User: A loop tyrosine of the Streptomyces transcriptional regulator WhiB meets both helices at the interface of a 64-residue minibinder. What does the site around it want from a binder?

Target: MNTPLRPGFLGDATAACALAGADFYATDTAGQDDAKAVCLGCPLRPACLDYALTNDERFGVWGGLTVRERSRLRHDAGRWVDDEGRLRLACGTGPALAAHRAYGETCETCLGAQAARTEAARRGRLAAEHEKGGTVRGYGIHRLLGEPACAGCLAAQARQSAEQRKARTAARGGAVVPLRPRRARRLQAAS

Starting binder: MKENIEQLIKHARRAENWSFAREQGKFVAKRIIRKVFGGRLSEKEVDELGEELLNIVIEIVKQQ

Predicted starting complex, target first:
């Protein structure tokens, strides 16, 4: 019998999971999310994750990551374990940011990269709204980007505002008015 | 089923010196019991049979 009975990284410590009573080997998403939440508060999380990767634990949530997530890390180039036992990945990637958050760390390189990805996604969605000739949604995306709305998106917002005012006025006068004037003049035909 | 049995055996081997492993082994044993009996048992019966199954497997692995 050569199998270790209790993982050595625990030493005399009590991991958060030992107190939780949760199923860390759940196969459903809800159970896995419950287990991850417990791991977020565990001071042993870095050592736990390192143990699981080193010993190729093929089941359960270890150090806040599922089997699938740990499998992805094993296949990613550029990962390592630092002097504190923390899993590191190349900064600037989504997985690296996730690891920083799991350890309660702030990394400006990773935050900047995430902001750049968010901006690029917003500009992609904005381009789709511009293909429709400008929309209220596009107006909202311009505001999220912190920039002036283009003429087409601004005009769409102005039209919606005017129609909302007309609907409120007609409703006060007792006239029958469509309750929601959210009007797309064209179907979403482009993908 | 094979994965559940593999997990149960692994937990049973660890249970003597790691109380968390015993606790987690019970969750896996109960999952096996539910699968075998197709939902015909009360939660109390699942709990009792799960603990019995875990204890049996623990004794078996101690003989190794």
């Amino acid at each position: 019998m050569n199998t270790p009975l209790r993982p050595g990284f625990l030493g005399d410590a009590t991991a958060a999971c030992a107190l939780a009573g949760a199923d860390f080997y759940a196969t459903d998403t809800a159970g896995q999310d419950d287990a991850k939440a417990v791991c977020l508060g565990c001071p042993l999380r870095p050592a736990c994750l390192d143990y699981a990767l080193t010993n190729d634990e093929r089941f359960g949530v270890w150090g806040g990551l599922t089997v699938r997530e740990r499998s992805r890390l094993r296949h990613d180039a550029g990962r390592w374990v630092d002097d504190e036992g923390r899993l590191r990945l190349a900064c600037g990637t989504g997985p690296a940011l996730a690891a920083h958050r799991a350890y309660g760390e702030t990394c400006e390189t990773c935050l900047g990269a995430q902001a750049a990805r968010t901006e690029a996604a917003r500009r992609g969605r904005l381009a789709a709204e511009h293909e429709k000739g400008g929309t209220v949604r596009g107006y909202g995306i311009h505001r999220l980007l912190g920039e002036p709305a283009c003429a087409g998106c601004l005009a769409a917002q102005a039209r919606q505002s005017a129609e909302q005012r007309k609907a409120r006025t007609a409703a006060r006068g007792g006239a029958v008015v469509p309750l929601r004037p959210r009007r797309a003049r064209r179907l979403q035909a482009a993908s | 089923m094979k994965e559940n049995i593999e997990q149960l055996i692994k937990h049973a081997r660890r249970a003597e010196n790691w109380s968390f492993a015993r606790e987690q082994g019970k969750f896996v044993a109960k999952r096996i019991i539910r699968k075998v009996f197709g939902g015909r048992l009360s939660e109390k019966e699942v709990d009792e049979l799960g603990e019995e199954l875990l204890n049996i497997v623990i004794e078996i692995v101690k003989q190794q």

Reply: Every structure here is computed, and every verdict on binding comes from a prediction of the interface, with nothing measured. Each variant is compared with the parent, the best design so far.

User: What does W18N do in the binder's loop?

Reply: Predicted binding is weaker. W18 rests against target R6, P7, L10 and W62, and the variant cannot be placed reliably. Asparagine is probably too small and polar for that patch.

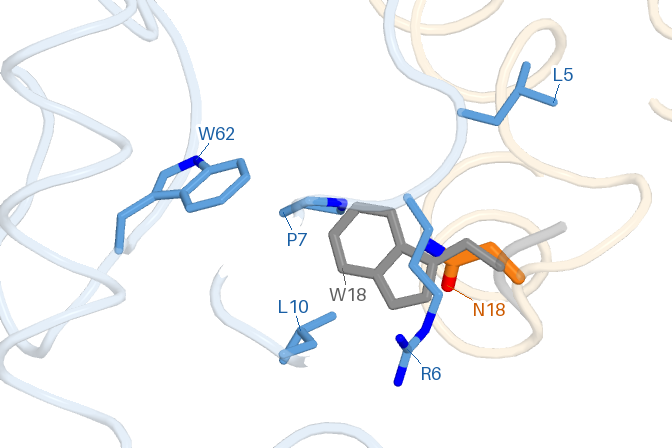
W18N overlaid on the parent's pose near target R6, P7, L10 and W62, with the old side chain gray, the new orange and target residues blue. Dashes in these pictures mark polar contacts in a single prediction; the discussion ignores those that don't recur across predictions.

User: And F27K, in helix 2?

Reply: This variant is predicted to bind worse. The ring covers target G21, A22 and D23, which a flexible lysine may do poorly; no dependable pose emerges.

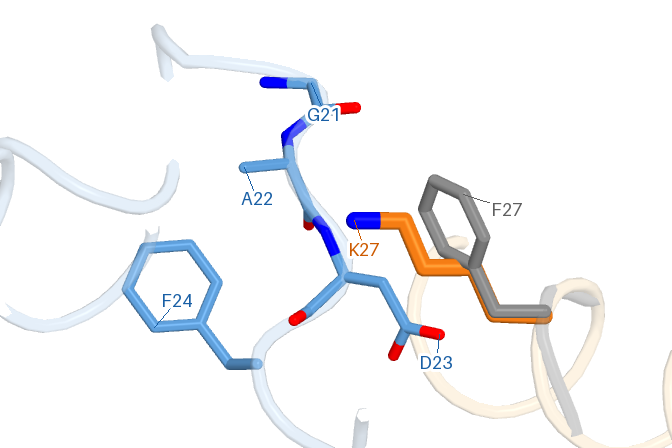
F27K on the parent's pose, beside target G21, A22 and D23.

User: Q24V with F27S?

Reply: The modelled interface deteriorates. Binder Q24 hydrogen-bonds to the backbone of target A22 and F24, which valine's side chain cannot do, and serine lacks F27's ring. Placement is uncertain, and either substitution could be responsible.

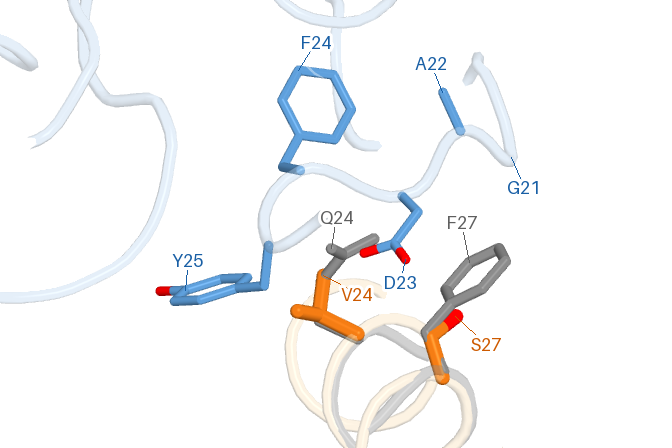
Q24V and F27S on the parent's pose, along target G21 to Y25.

User: What about Q7I, in helix 1?

Reply: Predicted binding is stronger. Glutamine touches target F59, while isoleucine reaches both F59 and Y25, suggesting that a branched hydrocarbon suits these rings. This variant becomes the parent.

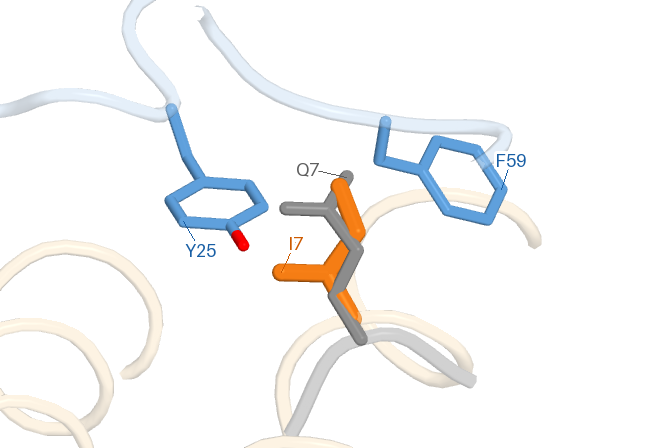
Q7I with target Y25 and F59.

User: Q24S together with F27K?

Reply: By the model, it is far less likely to bind. No clear pose forms. Serine may be too short for glutamine's bonds to the target backbone, and the ring over target G21 to D23 is gone too.

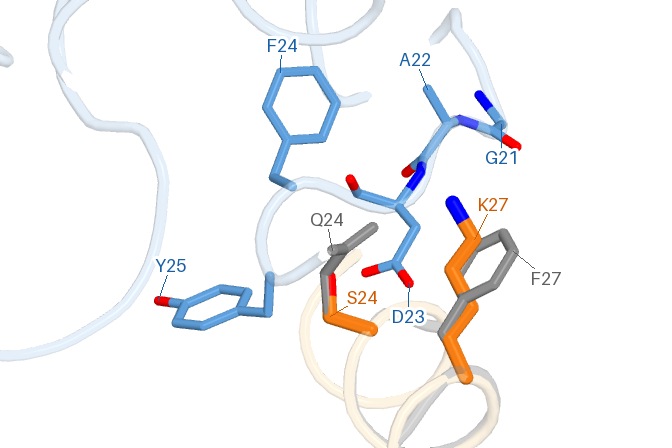
Q24S and F27K on the parent's pose, along target G21 to Y25.

User: R13K, F27H and R31E?

Reply: Predicted binding is much weaker, with no trustworthy pose. In the parent, R13 touches target P4, while R31 pairs with target D23 and bonds to Y25's backbone. Glutamate could repel D23, and histidine is more polar than phenylalanine, but the effects aren't separated.

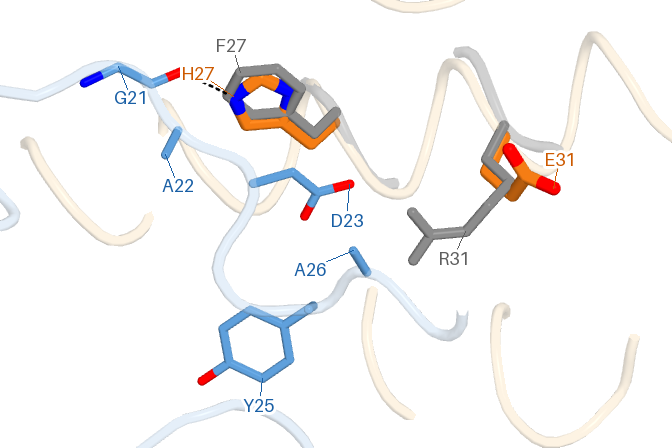
F27H and R31E near target G21, A22, D23 and Y25.

User: R13K, F20W and F27K?

Reply: The modelled interface deteriorates sharply. The substitutions alter the residues meeting target P4, C17 and F24, and G21 to D23. Without a settled pose the cause is unclear, though F27K is suspect because it is unfavorable alone.

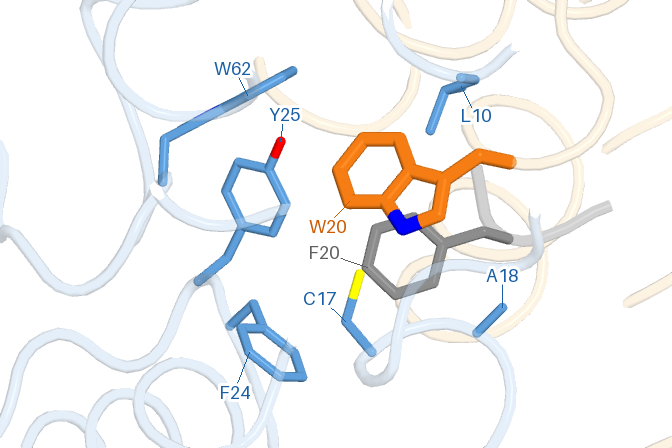
F20W among target C17, A18, F24 and Y25.

User: H11L, R13K and F20W?

Reply: This variant is predicted to bind far better and becomes the parent. Leucine keeps histidine's contact with target Y25, perhaps as a better nonpolar partner. W20 retains target C17 and F24, adding Y25 and a hydrogen bond to C17's backbone. K13 leaves target P4 and grazes L5, while binder R14 gains a bond to target Y51. No single substitution can take the credit.

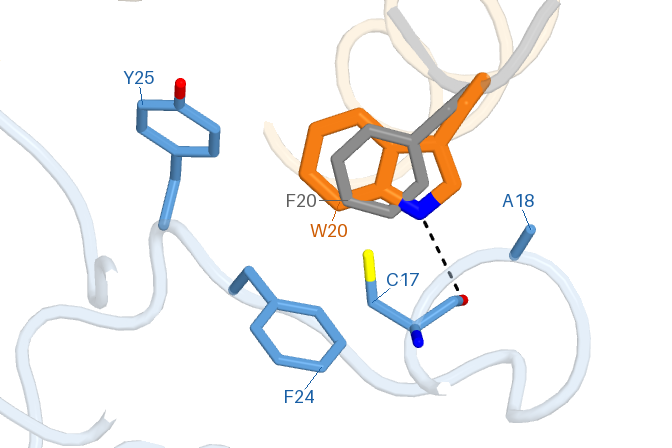
F20W with target C17, A18, F24 and Y25.

User: I7N, N17E and F27I?

Reply: Binding becomes much less likely, by the model, and the pose is unresolved. In the parent, I7 meets target Y25 and F59, N17 meets target L5, and F27 covers target G21 to D23. Lost hydrophobic packing is a plausible cause.

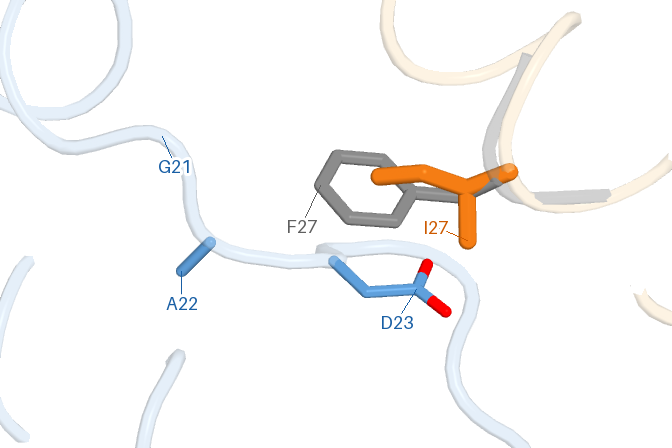
F27I on the parent's pose, beside target G21, A22 and D23.

User: K10H with W20F?

Reply: The modelled interface improves, and both substitutions carry forward. Histidine touches target F59, as lysine does. F20 gives up target Y25 and the C17 backbone bond but picks up A18, while binder E3 moves from target F59 to T27. These contacts don't clearly explain the gain, but tryptophan appears dispensable at binder position 20.

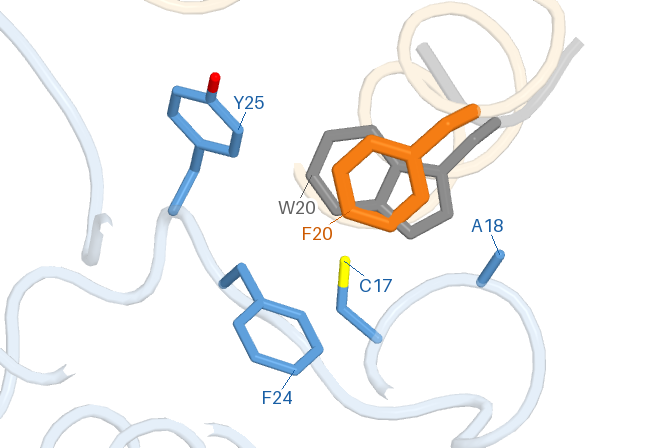
W20F with target C17, A18, F24 and Y25.

User: L11A?

Reply: Predicted binding weakens. Alanine loses leucine's steady contact with target Y25, presumably through lack of reach. Binder H10 gains contact with Y25 and a hydrogen bond to target E57, apparently without compensating.

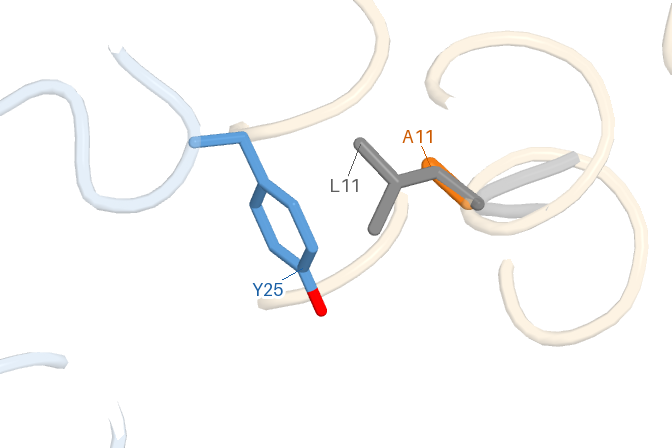
L11A beside target Y25.

User: W18N, F20W and F27K?

Reply: The variant is predicted to bind worse. N18 only brushes target L10, leaving most of tryptophan's patch, and binder R14 loses its bond to target Y51. W20 and K27 bond to the backbone of target C17 and G21 respectively, but that seems not to repay the lost packing.

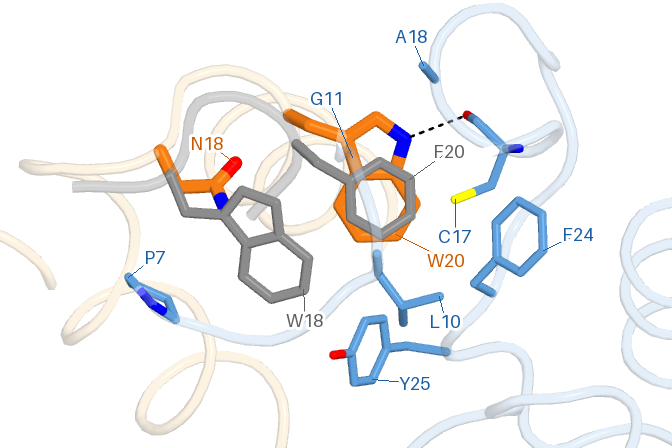
F20W and W18N near target P7, L10, C17 and F24.

User: F20I alone?

Reply: It is less likely to bind, by the model. Isoleucine keeps target C17 and A18 but loses F24. Both phenylalanine and tryptophan reach that ring, which suggests a preference for an aromatic side chain.

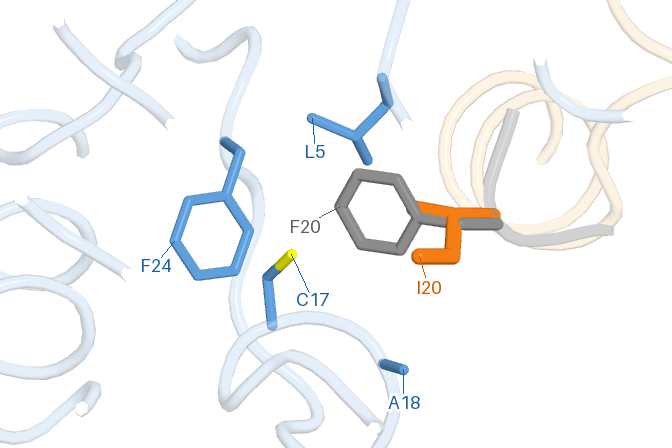
F20I with target C17, A18 and F24.

User: E6F and K13V, in helix 1?

Reply: Predicted binding is about the same, so the parent stays. Phenylalanine touches target F59 just as glutamate does, and valine skims target L5 where lysine skims T3 and P4. Both positions seem tolerant.

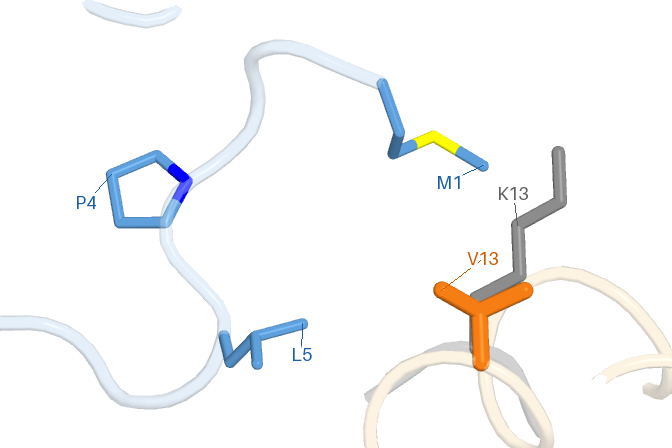
K13V near target M1, P4 and L5.

User: E6R, H10M and R31M?

Reply: The modelled interface deteriorates greatly, and the binder shifts. R6 scarcely reaches target F59, although M10 touches both F59 and Y25. M31 loses arginine's links to target D23 and Y25, and binder R14's bond to target Y51 disappears. Losing those polar anchors may account for much of the decline.

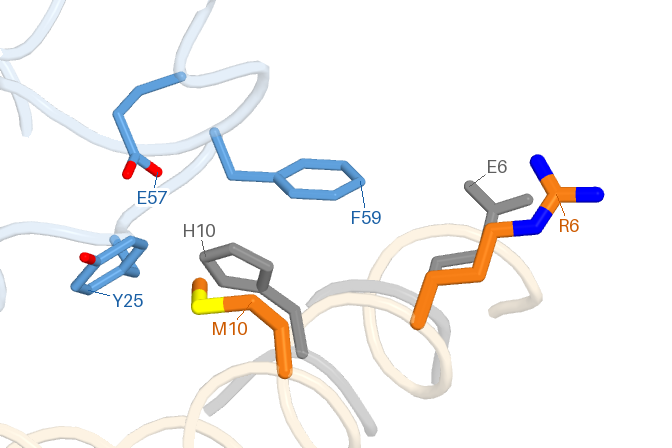
H10M and E6R near target Y25, E57 and F59.

User: H10R, R14K and R31W?

Reply: This one is predicted to bind far worse, with no convincing placement. In the parent, H10 touches target F59, and R14 engages target P4, Y51 and E57. Lysine keeps the charge but may not bridge those partners, and tryptophan cannot replace R31's salt bridge to target D23.

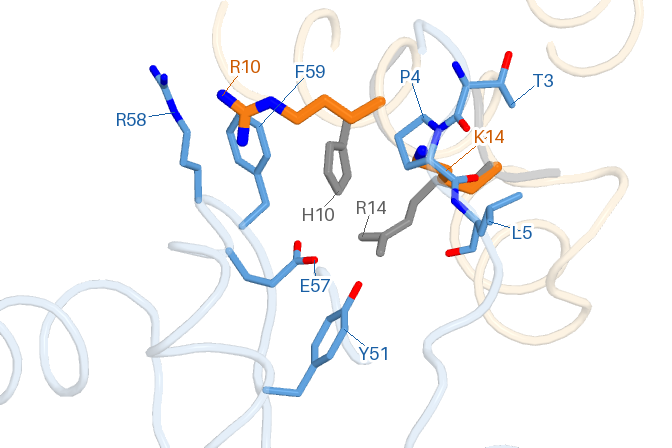
R14K and H10R on the parent's pose, near target P4, Y51, E57 and F59.

User: F27N with R31N?

Reply: Predicted binding is weaker. N27 keeps no lasting hold on the stretch phenylalanine covers, and N31 only grazes target D23, arginine's salt-bridge partner. Short, neutral amides probably supply neither the surface nor the charge.

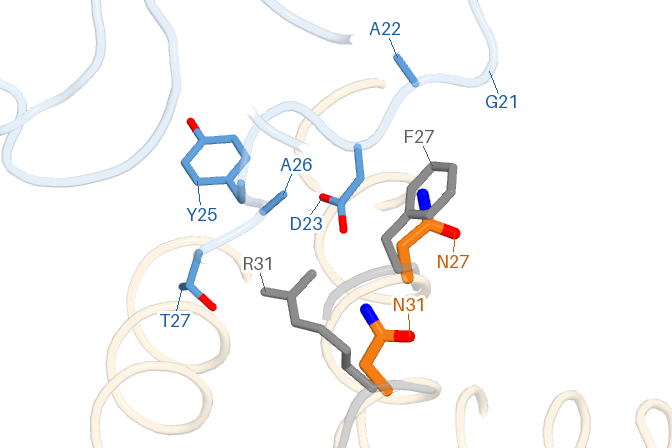
R31N and F27N near target G21, A22, D23 and Y25.

User: Which design is best overall?

Reply: The one carrying Q7I, K10H, H11L and R13K, with position 20 back at phenylalanine. Its predicted binding is far stronger than the start's, and its interface is modelled with confidence.

Final binder: MKENIEILIHLAKRAENWSFAREQGKFVAKRIIRKVFGGRLSEKEVDELGEELLNIVIEIVKQQ

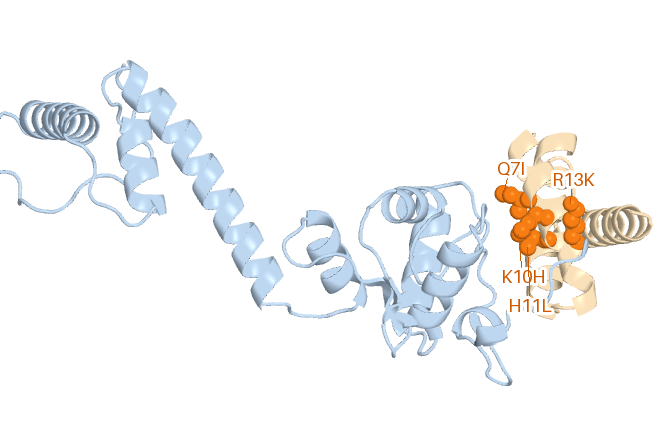
The final complex, with the target pale blue, the binder pale orange and side chains that differ from the start as orange spheres.

User: So what does this target want?

Reply: On helix 1, the predictions favor sizeable aliphatic side chains: I7 against target Y25 and F59, and L11 against Y25. Further along they favor aromatics: W18 on target R6, P7, L10 and W62, F20 reaching target F24, and F27 over target G21 to D23.

They also favor keeping the binder's polar anchors, though these are only changed alongside other positions: R14 for target Y51 and E57, Q24 for the backbone of target A22 and F24, and R31 for target D23. Binder positions 6 and 13 look more permissive. The changes to avoid, by the model, are shrinking binder L11 or W18, trading the rings at 20 and 27 for aliphatic or polar side chains, and removing the positive charge at 31.